# Residue replacements in a minibinder against an Apilactobacillus DUF4391 protein

The target was the DUF4391 domain-containing protein from Apilactobacillus.

Target sequence: MILDIPNSAIINRIIPKDRFNFKDPTSIERIRWIAKLSTITINVLSNNVNEVEVISVDLLDFDINVIKKIKEKIPQEILFIVNEDIAVMEYNKQFFSKKIGSKLSMTGISTDDIRDNFVRQILEISDTSIPLTEQINKYNKLKQLEKNITDINNKIKKSTQLNKKQELARKRYVLEQSKIKIEGEL

Starting binder sequence: DDDRRARRAAIAERLMARYRADNGLDPDLSSFFMIDGDDLYLFFDLPDGDFEVPKYDFRDYEAR

This is the structural model for those sequences.
């Protein structure tokens, strides 16, 4: 198990696939309600997050859009475990996923902390002293910078004029310095 | 819209509580719900290892 769950929180029930009404049933092999992480089942406090459901999904091929469609139907906070080794969570309408190399930790003194720290673990963020929303904003800036750098690299590869290559390389350097700065802040 | 979705979530919570009461179940029995258009599915982790999934139509429970 990639998450150590207290016995009091374990559910471990197969959810019937026909409740999800997908037109391509070969994409989902199994959906299982693994656990409910709540003030009652794990004896912690709650502020804005009442509970986190742990749901495993076996897909023929990983497809985030299938997970998004499942999440549209279940308004509770969910930690998805896909194909036993991919963690997926939604935070503020954005989905994050990571192939898990080590066990996820259920950490914090509230369901709010536990939800946020699952997202942080997916993002590979260890610092819990900074608000998660700020950390996600920086993560999103990094992803945009990475995309912009990739786009510039492709333009350099296709350019036949030396002065255009040099201009693009200078622009790339500025973006690379911005990226290094933001990486240091996470 | 967001207001209707919030009202439907409240309906789902009430129906889960009513189902537990009507069937003599623990008020804290682990349960959740799923919404698919106008359909509501409730999931209960019953004490005998059974798993019950009642289905409801939200339109039967909404005031206009």
């Amino acid at each position: 198990m990639i998450l150590d769950i207290p016995n009091s929180a374990i559910i471990n029930r197969i959810i019937p696939k026909d409740r999800f009404n997908f037109k391509d049933p070969t994409s989902i092999e199994r959906i299982r309600w693994i656990a409910k992480l709540s003030t009652i089942t794990i004896n912690v406090l709650s502020n804005n997050v009442n509970e986190v459901e742990v749901i495993s999904v076996d897909l023929l091929d990983f497809d985030i859009n299938v997970i998004k469609k499942i999440k549209e139907k279940i308004p509770q906070e969910i930690l998805f475990i896909v194909n036993e080794d991919i963690a997926v969570m939604e935070y503020n309408k954005q989905f994050f996923s990571k192939k898990i190399g080590s066990k996820l930790s259920m950490t914090g003194i509230s369901t709010d902390d536990i939800r946020d720290n699952f997202v942080r673990q997916i993002l590979e963020i260890s610092d819990t002293s900074i608000p998660l929303t700020e950390q996600i904003n920086k993560y999103n800036k990094l992803k945009q910078l990475e995309k912009n750098i990739t786009d510039i690299n492709n333009k350099i590869k296709k350019s036949t004029q030396l002065n255009k290559k040099q201009e693009l390389a200078r622009k790339r350097y500025v973006l690379e310095q911005s990226k290094i700065k933001i990486e240091g802040e996470l | 819209d967001d207001d209707r979705r919030a009202r439907r979530a409240a309906i789902a919570e009430r129906l889960m509580a009513r189902y537990r009461a009507d069937n003599g179940l623990d008020p804290d029995l682990s349960s959740f719900f799923m919404i698919d258009g106008d359909d509501l599915y409730l999931f209960f982790d019953l004490p005998d290892g059974d798993f019950e999934v009642p289905k409801y139509d939200f339109r039967d429970y909404e005031a206009r």

Nothing here was measured; all structures and effects on binding are computed predictions.

## Phe43→Glu

Replacing Phe43 with glutamate, in the binder's second strand, decreased predicted affinity. The phenyl ring had rested against target Ile15, and the candidate could not be placed reliably on the target. A carboxylate was probably a poor substitute beside that aliphatic side chain, and Phe43 was kept.

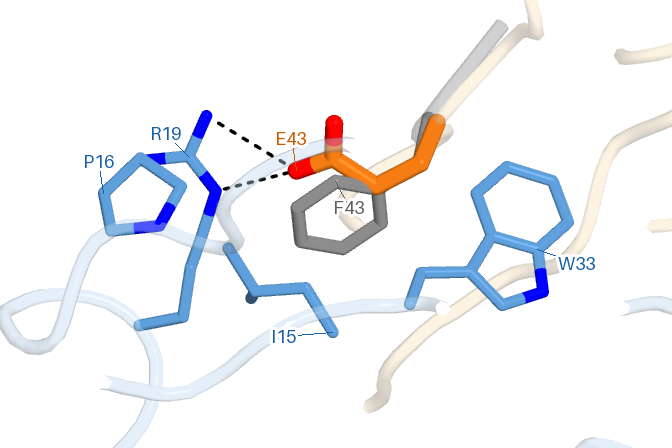
Phe43→Glu, with the old side chain in gray, the new one in orange, and target Ile15, Pro16, Arg19 and Trp33 in blue. The close-ups each come from a single predicted structure, whose polar contacts are dashed; some don't hold up in repeat predictions, and the text doesn't count them.

## Met34→Trp and Tyr41→Glu

Together, Met34→Trp and Tyr41→Glu caused a large decrease in predicted affinity. In the parent sequence, Met34 reached from the first strand to target Arg19, Phe20, Lys73 and Ile74, while Tyr41 on the second strand lay against Arg19. No dependable binding mode emerged. The indole may have been too bulky, or the tyrosine ring may have been missed; neither replacement was retained.

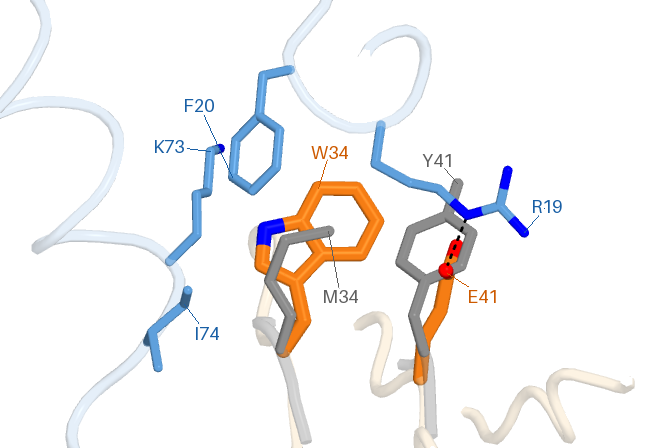
Met34→Trp and Tyr41→Glu beside target Arg19, Phe20, Lys73 and Ile74.

## Phe32→Val

Predicted affinity decreased with Phe32→Val in the first strand. Phenylalanine had spanned target Ile15, Trp33 and Ile74, whereas valine reached only Trp33 and was presumably too short to cover this hydrophobic patch. New contacts from binder Asp2 to target Lys93 and binder Ser30 to target Lys36 did not compensate, so Phe32 stayed.

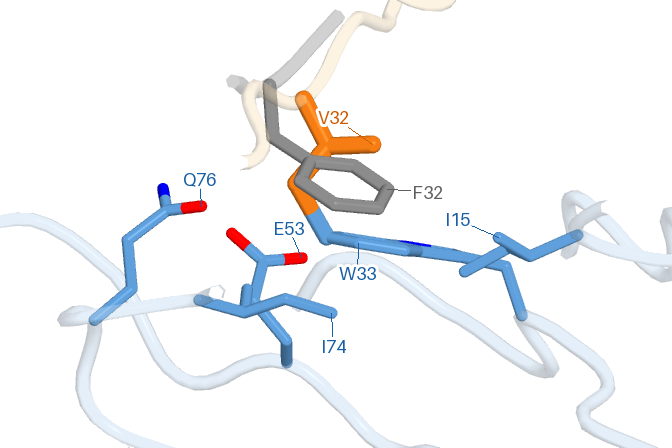
Phe32→Val among target Ile15, Trp33, Glu53, Ile74 and Gln76.

## Phe33→Pro

One position along the strand, Phe33→Pro increased predicted affinity and entered the parent sequence. Proline met the same target residues as phenylalanine, Pro75 and Gln76. Elsewhere, binder Glu13 gained a hydrogen bond to Gln76, and binder Ser30 and Asp45 came against target Trp33. The compact, backbone-restricting ring may have seated the strand more favorably.

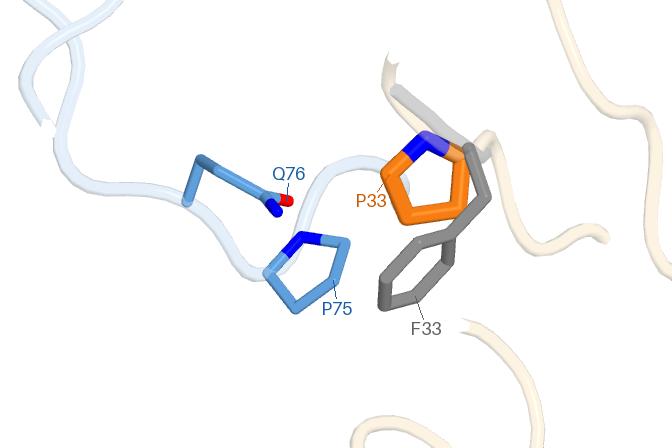
Phe33→Pro next to target Pro75 and Gln76.

## Ser30→Pro and Asp45→Ala

The candidate with Ser30→Pro and Asp45→Ala showed increased predicted affinity, and both replacements were carried forward. In the loop before the first strand, proline kept serine's contact with target Trp33 and added target Ile11. On the second strand, Asp45 had touched those same residues and formed a salt bridge with target Arg13; alanine only grazed Arg13 and Trp33.

Binder Asp28, Tyr41 and Phe43 also lost contacts, so the gain was not obvious from contacts alone. The nonpolar surface of Ile11 and Trp33 may have preferred less polar neighbors, but the two contributions could not be separated.

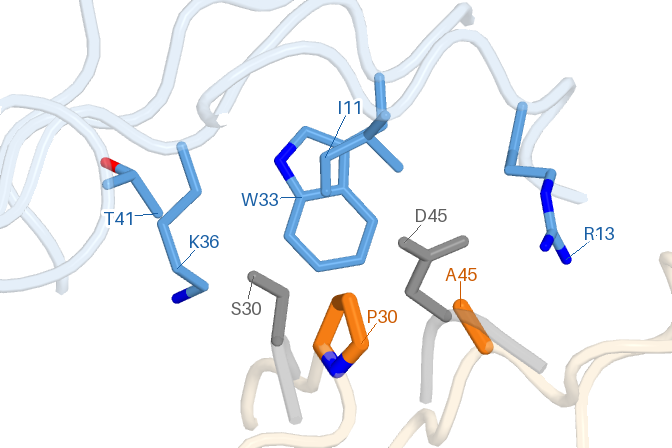
Ser30→Pro and Asp45→Ala with target Ile11, Arg13, Trp33, Lys36 and Thr41.

## Ser31→Tyr and Gly49→Arg

Combining Ser31→Tyr in the first strand with Gly49→Arg in the third decreased predicted affinity, and the pair was dropped. Tyrosine preserved the backbone hydrogen bond to target Lys36, and arginine, like glycine, hardly reached target Arg13. Binder Phe43 gained target Pro16, while binder Asp2, Arg5 and Glu13 lost polar links to target Lys93, Glu72 and Gln76, respectively. Added positive charge near Arg13 may have been unfavorable, though the local contacts gave no clear explanation.

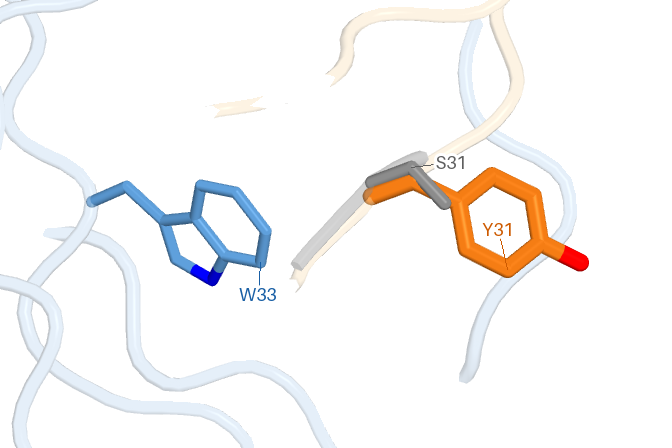
Ser31→Tyr near target Trp33.

## Ser31→Val and Phe51→Leu

With Ser31→Val and Phe51→Leu, predicted affinity increased, and this candidate became the parent sequence. Valine maintained the backbone hydrogen bond to target Lys36. On the third strand, leucine kept phenylalanine's contacts with target Arg13 and Trp33 but gave up Ile15 and Pro16. Binder Asp28, Pro30 and Phe32 picked up target Ile40, Lys36 and Glu53, respectively.

Valine's preference for strands or leucine's smaller size could have improved the fit. The polar links from binder Asp2, Arg5 and Glu13 disappeared here too, suggesting that they were dispensable.

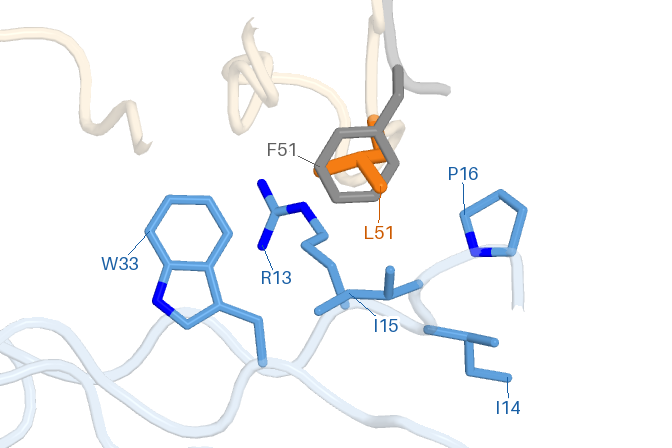
Phe51→Leu alongside target Arg13, Ile14, Ile15, Pro16 and Trp33.

## Asp28→Asn and Val31→Ala

Asp28→Asn with Val31→Ala left predicted affinity essentially unchanged. The loop asparagine leaned on target Ile40 as aspartate had, and alanine retained the hydrogen bond to target Lys36, as expected of a backbone interaction. Neither the charge at binder position 28 nor the branching at 31 appeared essential. The parent sequence stood.

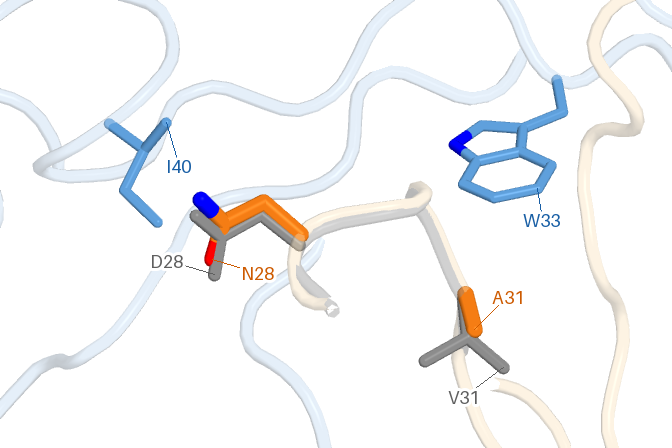
Asp28→Asn and Val31→Ala with target Trp33 and Ile40.

## Ile35→Lys

Predicted affinity held steady after Ile35→Lys, which was not adopted. Lysine lost isoleucine's contact with target Pro75, but the main-chain hydrogen bond with target Lys73 survived. This first-strand position therefore seemed to contribute chiefly through its backbone.

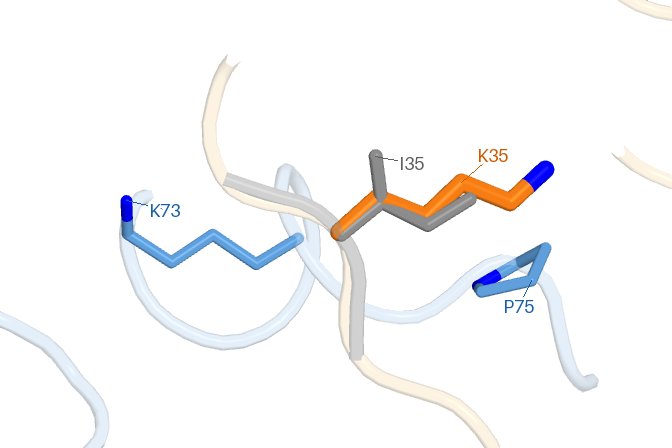
Ile35→Lys beside target Lys73 and Pro75.

## Ala45→Arg and Leu46→Ile

The second-strand replacements Ala45→Arg and Leu46→Ile made no appreciable difference to predicted affinity. In the parent sequence, Ala45 now sat against target Ile11, Arg13 and Trp33; arginine did likewise, while bringing its positive charge close to Arg13. Backbone hydrogen bonds to Arg13 vanished at binder positions 46 and 50, as did the contact between binder Phe32 and target Glu53.

These losses may have been offset by a new backbone bond from binder Pro47 to Arg13, and by binder Phe43 and Val53 reaching target Pro16 and Arg19. Neither replacement was kept.

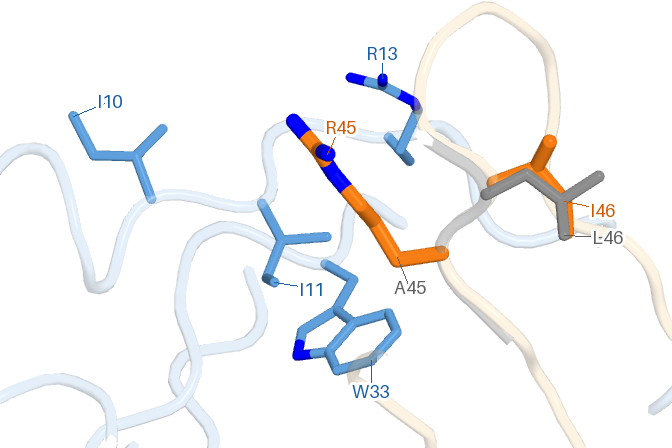
Ala45→Arg and Leu46→Ile near target Ile10, Ile11, Arg13 and Trp33.

## Pro30→Arg and Phe32→Leu

A candidate carrying Pro30→Arg and Phe32→Leu roughly matched the parent sequence in predicted affinity and did not displace it. Arginine preserved proline's contacts with target Ile11, Trp33 and Lys36, reached target Thr41, and hydrogen-bonded to the backbone of target Ser8. Leucine held target Trp33, Glu53 and Ile74 but lost Ile15. Binder Asp28 and Ala45 also parted from target Ile40 and Ile11. Leucine may have filled the patch better than valine had, or arginine may have masked its cost.

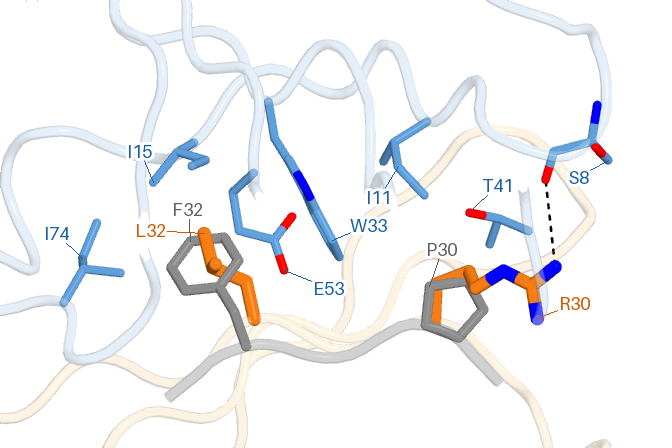
Pro30→Arg and Phe32→Leu among target Ser8, Ile11, Ile15, Trp33, Thr41, Glu53 and Ile74.

## Pro33→Gly and Ala45→Leu

Pro33→Gly together with Ala45→Leu decreased predicted affinity sharply, and both were discarded. Glycine merely brushed the target stretch from Lys73 to Gln76, where proline had rested on Pro75 and Gln76. Leucine kept target Ile11 and Arg13 but lost Trp33. Binder Leu46 and Asp50 lost their backbone bonds to Arg13, and binder Phe32 left target Glu53. A more flexible first strand, awkward branching at position 45, or both could have been responsible.

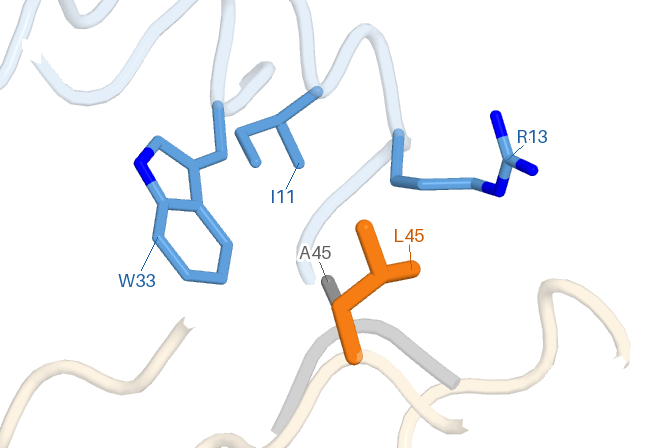
Ala45→Leu with target Ile11, Arg13 and Trp33.

## Val31→Ala and Val53→Ile

There was little change in predicted affinity with Val31→Ala and Val53→Ile, so the parent sequence was retained. Alanine again supported the backbone bond to target Lys36. In the loop after the third strand, isoleucine exchanged valine's marginal approach to target Arg19 for contact with target Pro16, without evident benefit.

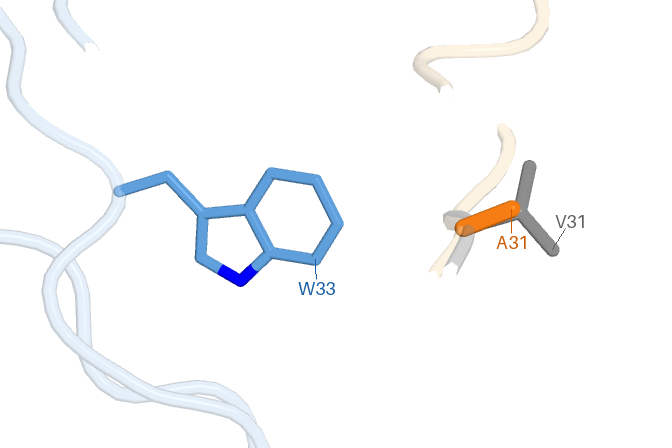
Val31→Ala near target Trp33.

## Met34→Asp

On its own, Met34→Asp produced a large decrease in predicted affinity. Aspartate touched only target Phe20, giving up methionine's contacts with Arg19, Lys73 and Ile74, and binder Ala45 lost target Ile11. Despite the basic residues nearby, no salt bridge appeared. The site seemed to need a long nonpolar side chain that could lie along the aliphatic stems of the arginine and lysine, and Met34 remained.

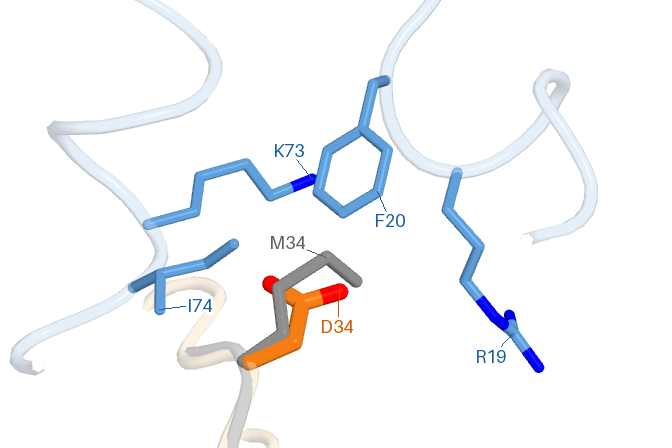
Met34→Asp amid target Arg19, Phe20, Lys73 and Ile74.

## Pro30→Glu and Phe43→Trp

When Pro30→Glu was paired with Phe43→Trp, predicted affinity decreased steeply. Pro30 had contacted target Ile11, Trp33 and Lys36, and Phe43 target Ile15 and Arg19, but the candidate's placement was too uncertain to reveal new contacts. An acid may have suited the loop poorly, or the indole may have crowded Ile15. The parent sequence was left intact.

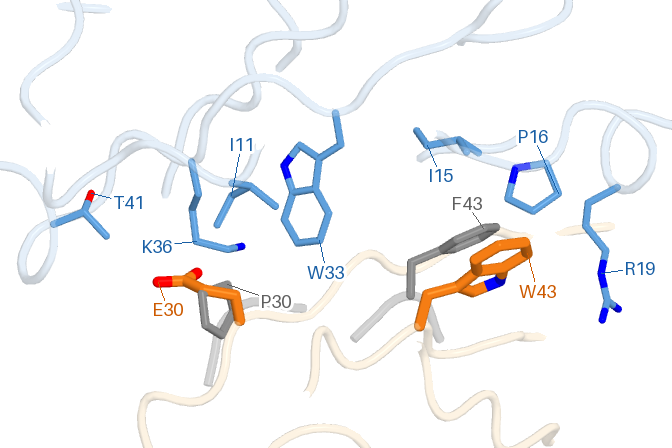
Pro30→Glu and Phe43→Trp with target Ile11, Ile15, Pro16, Arg19, Trp33, Lys36 and Thr41.

## Tyr41→Thr and Ala45→Glu

A large decrease in predicted affinity followed Tyr41→Thr and Ala45→Glu, and neither was taken forward. Tyrosine had lain against target Arg19, and alanine against target Ile11, Arg13 and Trp33. Without a trustworthy model of this complex, the cause stayed open: threonine may have been too short, or a carboxylate unwelcome beside Ile11 and Trp33. The latter would agree with the earlier gain when binder Asp45 was removed, also as part of a pair.

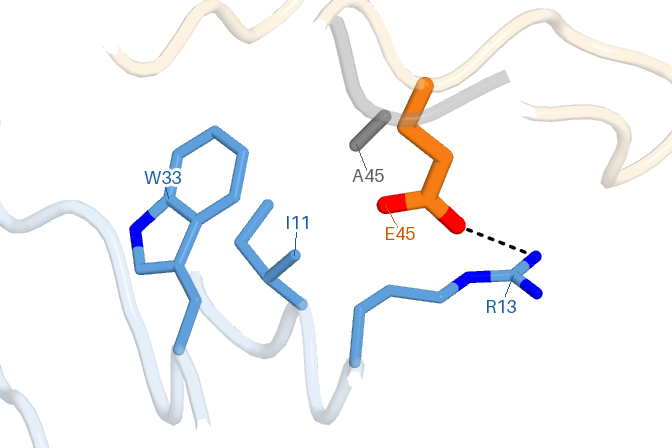
Ala45→Glu beside target Ile11, Arg13 and Trp33.

## Phe32→Trp and Asp50→Glu

Phe32→Trp with Asp50→Glu greatly decreased predicted affinity, and the candidate was set aside. Tryptophan kept target Ile15, Trp33, Glu53 and Ile74 and added Ile55, while glutamate preserved the third strand's backbone bond to target Arg13. Binder Met34, however, lost target Ile74. The larger ring may have displaced the methionine, although the contacts hardly accounted for so large an effect.

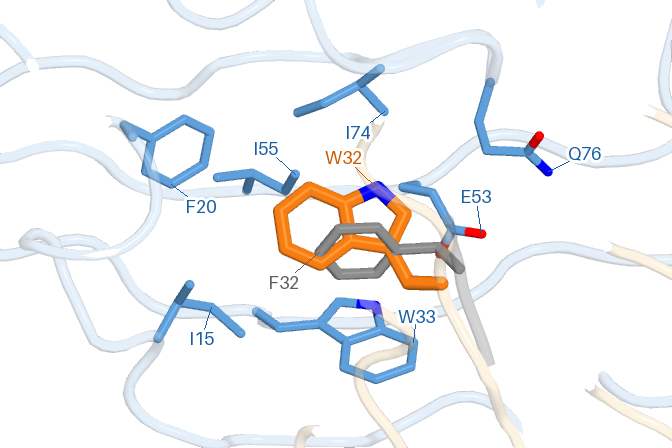
Phe32→Trp among target Ile15, Phe20, Trp33, Glu53, Ile55, Ile74 and Gln76.

## The final design: Ser30→Pro, Ser31→Val, Phe33→Pro, Asp45→Ala and Phe51→Leu

The best design combined these five replacements. Its predicted affinity was greatly increased over the start, and its interface was modelled with confidence.

Final binder sequence: DDDRRARRAAIAERLMARYRADNGLDPDLPVFPMIDGDDLYLFFALPDGDLEVPKYDFRDYEAR

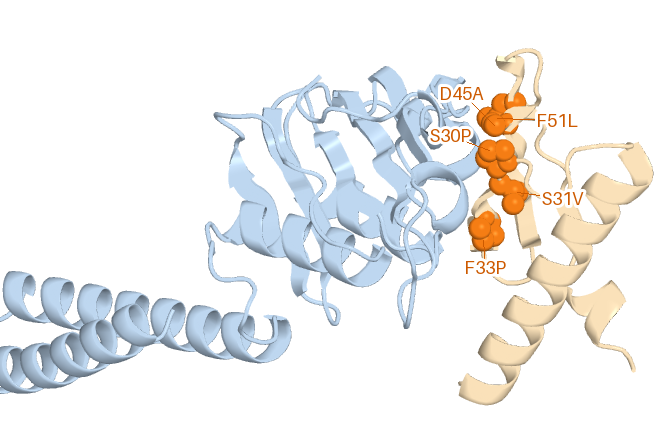
The whole final complex, with the target in pale blue, the binder in pale orange, and side chains that differ from the start as orange spheres.

## What this target wants from a binder

The predictions favored an interface built on the binder's first strand: a phenylalanine-sized hydrophobe at 32 against target Ile15, Trp33 and Ile74, proline at 33 against target Pro75 and Gln76, and methionine at 34 among target Arg19, Phe20, Lys73 and Ile74. Binder positions 31 and 35 bonded through their backbones and tolerated some variation, while binder Asp36 formed a salt bridge with target Lys73.

Around that strand, the favored binder had Pro30, Ala45 and Leu51 against target Trp33, aromatic Tyr41 and Phe43 near target Arg19, and backbone hydrogen bonds from positions 46, 49 and 50 to target Arg13. Within paired replacements, arginine was tolerated at 30 or 45, and leucine at 32.

The predictions argued most directly against an acid at binder position 34 or 43 and a side chain as small as valine at 32. On the evidence of pairs alone, they also discouraged tryptophan at 32, 34 or 43, glycine at 33, glutamate at 30 or 45, and the loss of Tyr41.